# Editing a nanobody against a GNAT family protein

Target, a GNAT family protein from Pseudomonadota: MRLLYGEPERVAAWVTERIPDMVIEAGTYQAIGIVDDSENLIAGVIYNHYTGSDISMHVAAEHGRLWAKPEILHGLFAFPFNQLNCRRVTGFVDSTNLHTLSFDQKLGFRIEGRLRDATPHGDMFILGMTRKECRWLETKNGKIDQNRSAA

Starting nanobody, numbered sequentially along the chain: QVQLQESGGGLVQAGGSLRLSCAASGNIFRIIAMGWYRQAPGKEREFVAGILGANYTQYADSVKGRFTISRDNAKNTVYLQMNSLKPEDTAVYYCAVGRRFSIYTADDYDYWGQGTQVTVSS

Here is the predicted structure of the unmutated complex.
Amino acid sequence: MRLLYGEPERVAAWVTERIPDMVIEAGTYQAIGIVDDSENLIAGVIYNHYTGSDISMHVAAEHGRLWAKPEILHGLFAFPFNQLNCRRVTGFVDSTNLHTLSFDQKLGFRIEGRLRDATPHGDMFILGMTRKECRWLETKNGKIDQNRSAA
Amino acid sequence: QVQLQESGGGLVQAGGSLRLSCAASGNIFRIIAMGWYRQAPGKEREFVAGILGANYTQYADSVKGRFTISRDNAKNTVYLQMNSLKPEDTAVYYCAVGRRFSIYTADDYDYWGQGTQVTVSS
């Protein structure tokens, strides 16, 4: 299992098939995929609405949370925070999707708002995570990797 | 309206190095993407390297490991460090910048420089 960079159109097509009513335009997004050993997509993230300070993340995954290992999460959050120098990331979750809401909160997202009647099923939660709140950047992990030889 | 000024081109022996610079001026608000393209005589302009935001980079396969793109946001300048140069790297090198959130195709860049010649002799 590894991160797939450099194929944003393939990843975006895969993600949008799994997120209803999502519309994206060429030149407005980036995407990072997660592939298995056979190079099949098992999860993907679309990043759009980049403002310099903020970017939105839209995640789709095949079956469960097995893709969400710390090294994968590091790459997915390092892109907005380290490579783009965002101060925060934003997510959106249908208010009826309690499983995804719980998962996002465990990753470190906080509920910042609720958009009334913004989905066919009711409300939309607005989630956010600031750079300081993100535990997946782990400058210490990079330093831990550099310190392996000390063992 | 954005003005781009390339520099650092010239004649170099195979195996040598050059560093290209491109300074952006004018209406530089929200320049997000910067890149380098090259064009040899009789050939199509081809992608060399791109940088999105602060540090997200991509390279053409033919230059991976030899060329490094970087940027200095305070100076609105993009650089191309070219090491281990080969005669096939001979081309006019163009810098390009854009406000789109992509670096993969020429259409992603809104403004282009006039180019600087790089010649690599055997």

All structures here are computer predictions, and every outcome is calculated from the modelled interface rather than measured.

## CDR2 and CDR3 around the target's Gln83 and Gln30

Round 1 makes N55Y in CDR2. The binder's Asn55 rests against the target's Gln83, and their backbones share a hydrogen bond. Is the edit predicted to make the binder stickier?

No, less sticky. The variant cannot be placed reliably on the target, perhaps because an aromatic ring is too bulky beside that close backbone contact. Asn55 stays.

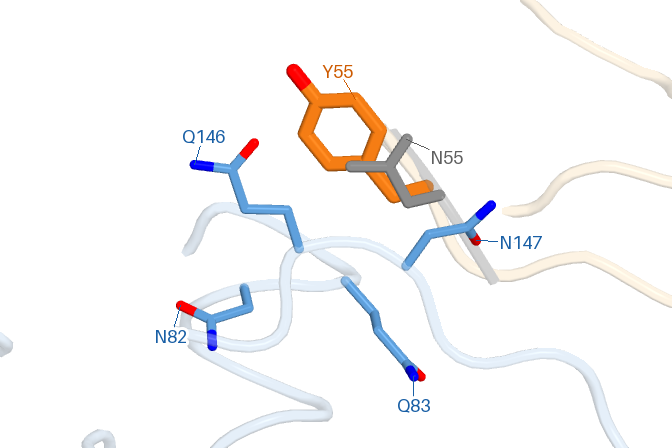
N55Y near the target's Asn82 and Gln83, with the old side chain gray, the new one orange and target residues blue. These views use one predicted model apiece and draw its polar contacts as dashes; the text follows the consensus of the predictions, so the two can differ.

Round 2 makes F101W in CDR3. The binder's Phe101 nestles among the target's Thr28, Tyr29, Gln30, Tyr50, Ile55 and Leu84, while its backbone hydrogen-bonds to Gly27 and Gln30. Is the predicted effect on affinity positive, negative or null?

Strongly negative. No trustworthy complex emerges. Tryptophan's larger double ring probably overfills this pocket, and the edit is discarded.

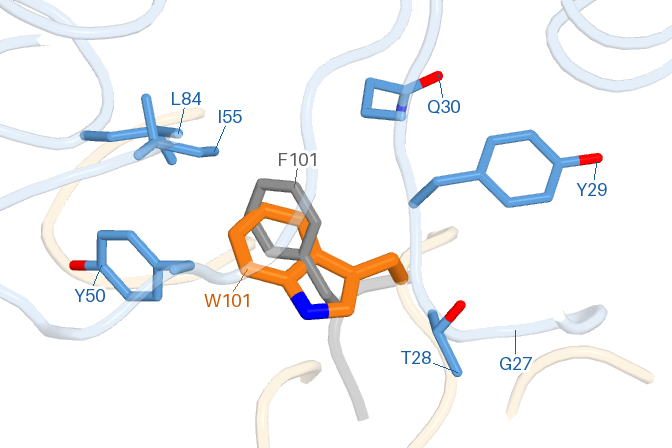
F101W among the target's Tyr29, Gln30, Tyr50, Ile55 and Leu84.

Round 3 makes Y104N. The binder's Tyr104 lies against the target's Gly6, Pro8 and Gln30 and hydrogen-bonds to Gln30. Would skipping this edit mean missing a better predicted binder?

Yes, it is predicted to bind better. Asn104 only grazes Pro8 and Gln30, and the binder's Phe101 loses its backbone bond to Gln30, so the contacts do not explain the gain. Y104N enters the working design.

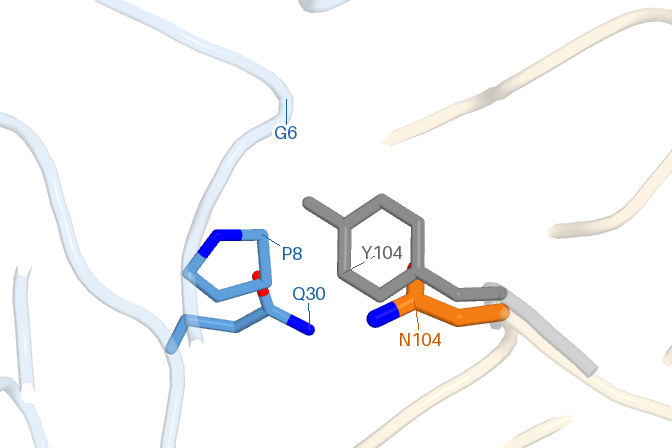
Y104N beside the target's Gly6, Pro8 and Gln30.

Round 4 makes A54S. The binder's Ala54 lightly touches the target's Gln83, Leu84 and Asn85. Is predicted binding increased, decreased or unchanged?

Greatly decreased. The model finds no dependable docking position. Such light contacts hardly explain why one added hydroxyl costs so much in this design. Ala54 remains.

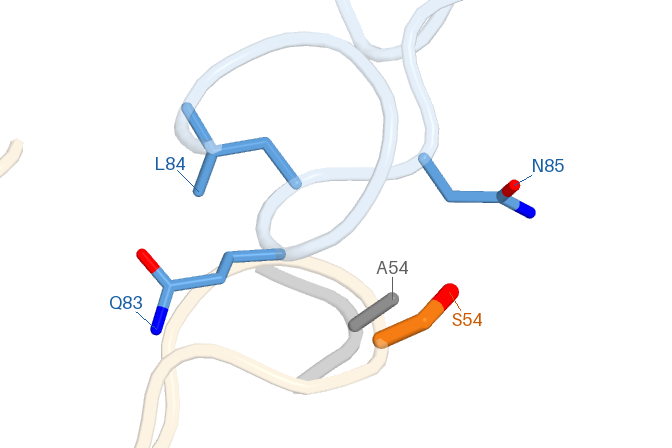
A54S next to the target's Gln83, Leu84 and Asn85.

## The Tyr50 pocket and the loops around it

Round 5 combines I32V, N55V, R100Q and F101L. The binder's Ile32 touches the target's Tyr50, and Asn55 holds Gln83. Its Arg100 leans on the target's Gly27 and hydrogen-bonds to the Ala26 backbone, while Phe101 fills its pocket. In which direction do these edits push predicted binding?

Sharply upward, and the binder shifts on the target. Val32 touches Tyr50 and Leu84, Val55 still packs and bonds with Gln83, and Gln100 has no lasting contact. Leu101 sits against Tyr29, Asn48, Tyr50 and Ile55, with a backbone bond to Gln30.

Elsewhere, the binder's Arg30 reaches the target's Thr51 backbone and Gly52, its Leu52 gains Phe79, and its Tyr56 leaves Gln83. Compact hydrophobic side chains may allow a snugger fit, but no single edit can be credited. All four are carried forward.

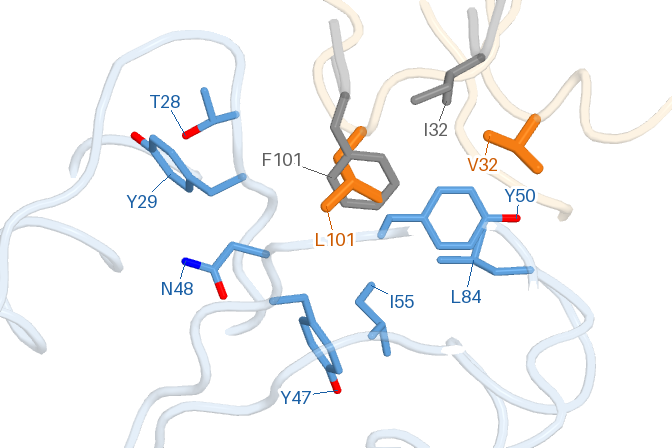
F101L and I32V with the target's Tyr29, Asn48, Tyr50, Ile55 and Leu84.

Round 6 makes I103E. The binder's Ile103 just brushes the target's Gln30. Is the edited binder predicted to be weaker or stronger?

Much weaker, with no credible bound structure. So faint a contact cannot account for this, though trading a hydrophobic side chain for a charged one may unsettle CDR3. The working design keeps Ile103.

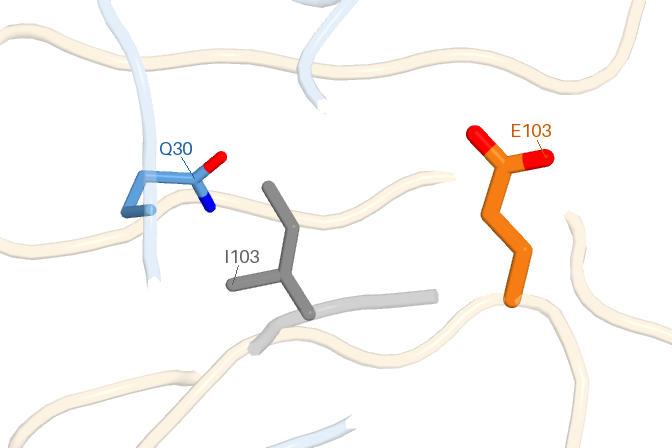
I103E, laid onto the earlier design's pose, near the target's Gln30.

Round 7 pairs A33S with A54S. The binder's Ala33 has no steady contact with the target, and its Ala54 skims Gln83. Is the pair predicted to make the binder stickier?

No, about equally sticky. Ser33 stays off the target, while Ser54 makes a backbone hydrogen bond to Gln83. The loss seen in round 4 does not recur, possibly because the binder now sits differently. Neither edit is adopted.

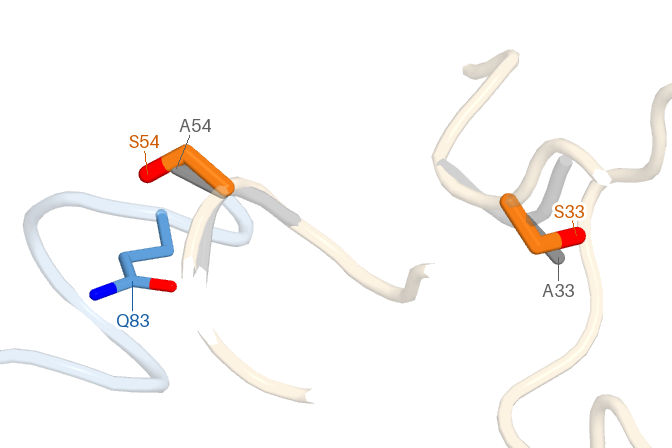
A54S and A33S, with the target's Gln83.

Round 8 makes D108G. The binder's Asp108 only grazes the target's Gly27. Is the predicted effect on affinity positive, negative or null?

Essentially null. Gly108 makes no regular contact, suggesting that the acidic side chain adds little at this edge. The working design is unchanged.

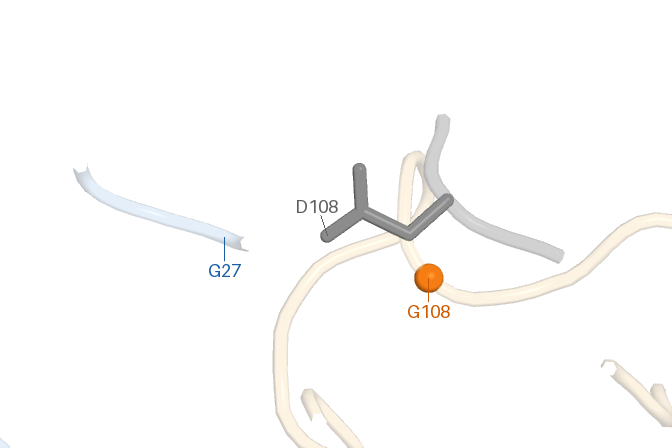
D108G near the target's Gly27.

Round 9 makes S102G. The binder's Ser102 packs against the target's Gly27. Would skipping this edit mean missing a better predicted binder?

No, predicted binding declines steeply. Gly102 merely brushes Gly27, Tyr29 and Gln30. The binder's Tyr56 also loses its packing on the target's Ala31, and its Asn104 loses a hydrogen bond to Glu9. Glycine may loosen the loop enough to disturb contacts beyond its own. Ser102 stays.

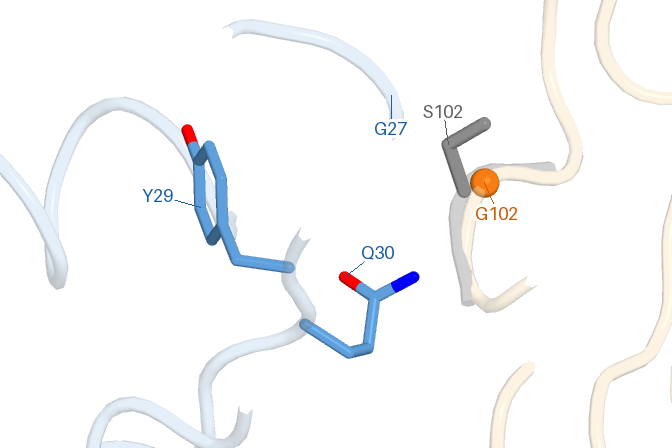
S102G alongside the target's Gly27, Tyr29 and Gln30.

## CDR1 and CDR2 along the target's Gln83 and Leu84

Round 10 pairs V32I with A33S. The binder's Val32 touches the target's Tyr50 and Leu84, while Ala33 has no steady partner. Is predicted binding increased, decreased or unchanged?

Increased. The restored Ile32 touches the same two residues, and Ser33 remains off the target. Isoleucine's extra carbon may fill the hydrophobic gap better, although an indirect effect of Ser33 cannot be excluded. Both join the working design.

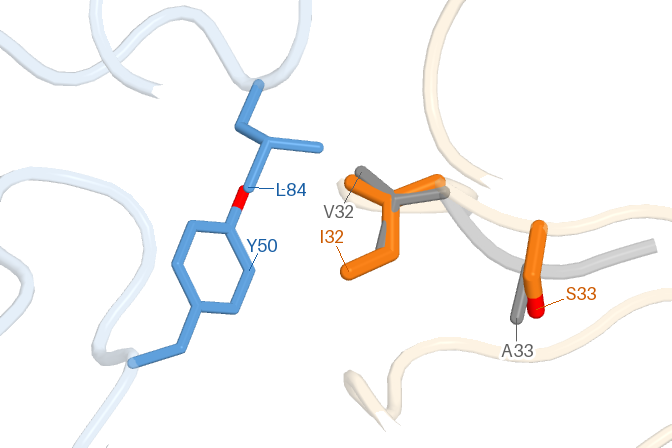
V32I and A33S, with the target's Tyr50 and Leu84.

Round 11 makes A54S alone. The binder's Ala54 now packs on the target's Gln83 and bonds to it through its own backbone. In which direction does the edit push predicted binding?

Nowhere; it stays about level. Ser54 keeps the backbone bond but not the packing. That bond needs no particular side chain, which may be why either small residue serves in this pose. Ala54 is retained.

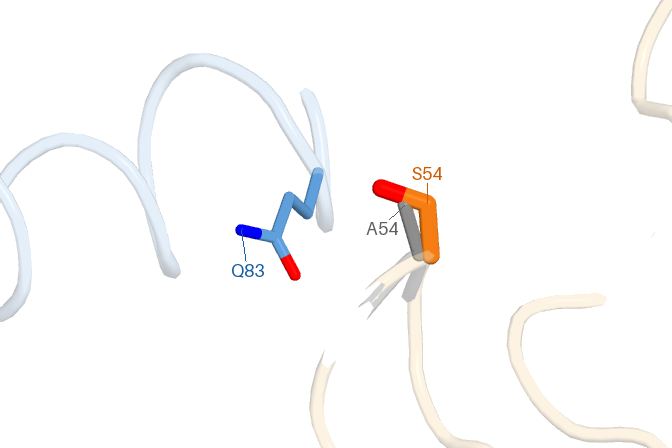
A54S beside the target's Gln83.

Round 12 combines G53Q, Y56T, T57N and S102L. The binder's Gly53 skims the target's Gln83 and Leu84, Thr57 skims Tyr5 and Gly6, and Ser102 rests on Gly27. Its Tyr56 packs against the target's Tyr5, Gly6, Gln30, Ala31, Ile32 and Phe79, hydrogen-bonding to Gln30 and to the backbones of Gly6 and Ala31. Is the edited binder predicted to be weaker or stronger?

Much weaker, and its placement becomes uncertain. Threonine is probably too short to replace tyrosine's many contacts, but added bulk at positions 53 and 102 could also be responsible. None of these edits is kept.

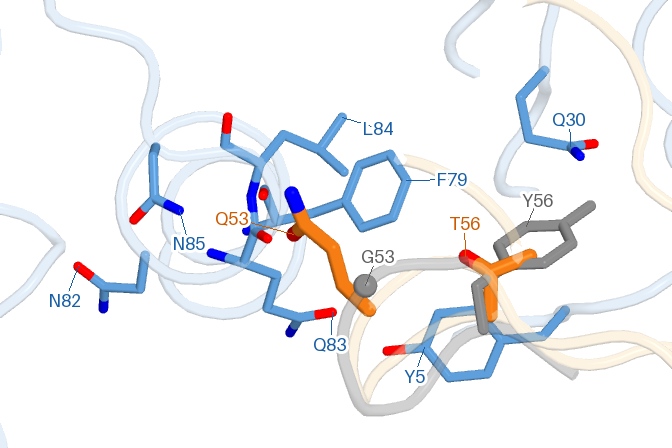
Y56T and G53Q, laid onto the earlier design's pose, with the target's Tyr5, Gln30, Phe79, Gln83 and Leu84.

Round 13 makes G53P. The binder's Gly53 lies in light contact with the target's Gln83 and Leu84. Is the edit predicted to make the binder stickier?

No, far less sticky. The model cannot settle on a complex. This turn may need glycine's small size or its backbone freedom, and proline offers neither. Gly53 stays.

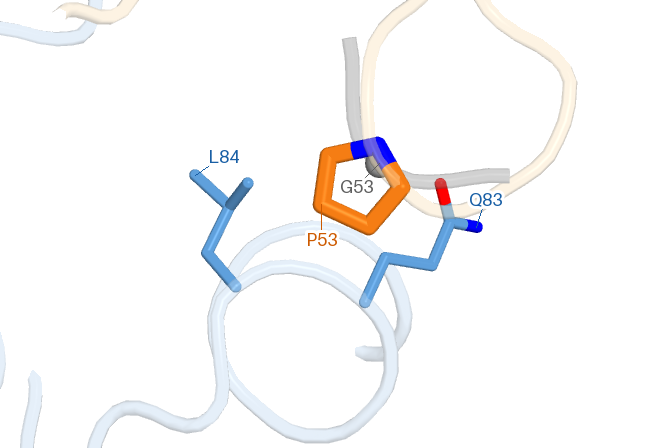
G53P, laid onto the earlier design's pose, by the target's Gln83 and Leu84.

Round 14 makes M34T. The binder's Met34, in CDR1, has no consistent contact with the target. Is the predicted effect on affinity positive, negative or null?

About null. Thr34 also stays clear of the target, which likely explains the indifference. The working design keeps methionine.

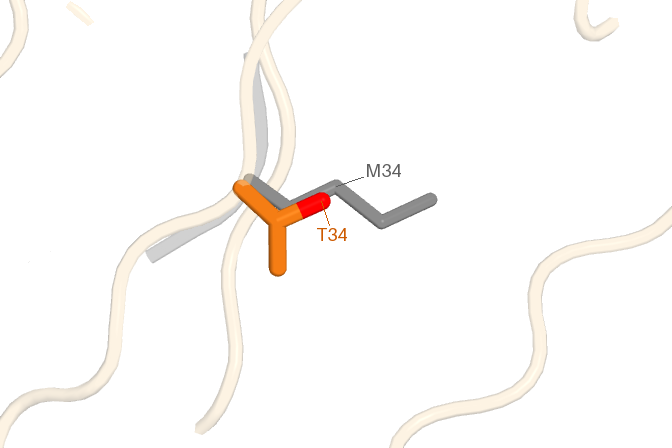
M34T, with no target residue close enough to be drawn.

## Across the three binding loops

Round 15 combines R30G, V55N, Q58R and S102L. The binder's Arg30 bonds to the target's Thr51 backbone and touches Gly52. Its Val55 packs on Tyr5 and makes a backbone bond to Gln83, Gln58 lies on Gly6 and Pro8, and Ser102 lies on Gly27. Would skipping this set mean missing a better predicted binder?

No, predicted binding falls heavily, and no reliable arrangement is found. Glycine cannot supply arginine's reach, and leucine may crowd position 102, as it may have in round 12. The individual effects cannot be separated, and the set is dropped.

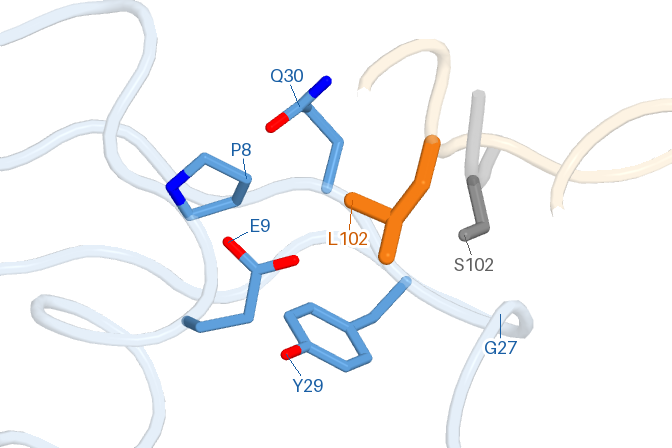
S102L with the target's Pro8, Glu9, Gly27, Tyr29 and Gln30.

Round 16 combines I32T, L52K, G53L and N104D. The binder's Ile32 touches the target's Tyr50 and Leu84, and its Leu52 touches Gln30, Phe79 and Leu84. Its Gly53 skims Gln83 and Leu84, and Asn104 hydrogen-bonds to Glu9. Is predicted binding increased, decreased or unchanged?

Greatly decreased, with no convincing bound model. Any of the edits could contribute: threonine and lysine bring polarity to hydrophobic contacts, leucine adds bulk to the turn, and aspartate may repel Glu9. All four are discarded.

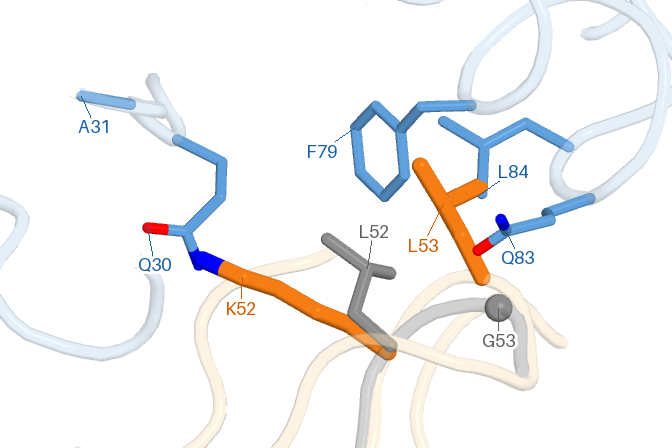
G53L and L52K, laid onto the earlier design's pose, with the target's Gln30, Phe79, Gln83 and Leu84.

## The whole interface

The best design is the one from round 10, which carries A33S, N55V, R100Q, F101L and Y104N. Its interface is modelled with confidence, and it is predicted to bind far better than the starting nanobody.

Its sequence: QVQLQESGGGLVQAGGSLRLSCAASGNIFRIISMGWYRQAPGKEREFVAGILGAVYTQYADSVKGRFTISRDNAKNTVYLQMNSLKPEDTAVYYCAVGRQLSINTADDYDYWGQGTQVTVSS

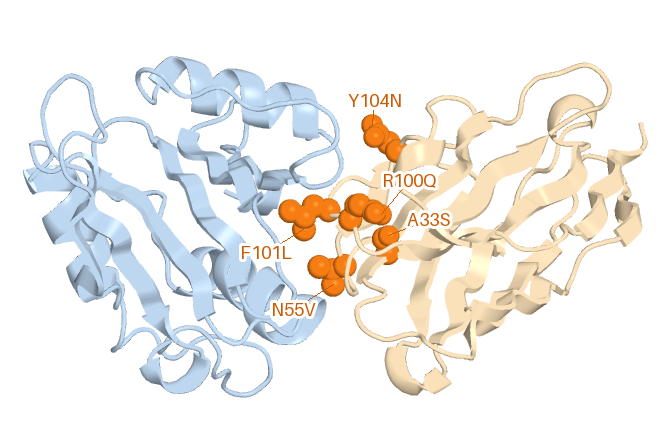
The final complex, with the target pale blue, the binder pale orange and side chains that differ from the start as orange spheres.

The predictions favor a hydrophobic centre with side chains of moderate size. The binder's Leu101 fits among the target's Tyr29, Tyr47, Asn48, Tyr50 and Ile55. Its Ile32 and Leu52 cover the patch formed by Tyr50, Phe79 and Leu84. Its Tyr56 supplies both a broad ring and hydrogen bonds around Gly6, Gln30 and Ala31. Several of these residues were changed only in groups, so their separate worth is inferred.

Around that centre, the favored binder has glycine at 53, compact residues at 54 and 55 whose backbones bond to the target's Gln83, serine at 102 and isoleucine at 103. At the rim, its Arg30 reaches the target's Thr51, Gln58 covers Gly6 and Pro8, and a neutral Asn104 pairs with Glu9. Positions 34 and 108 tolerate the edits tried.

The predictions argue against tyrosine at 55, tryptophan at 101, glycine at 102, glutamate at 103 and proline at 53. Less certainly, they also disfavor bulk at 53 or 102 and polar side chains on the hydrophobic patch.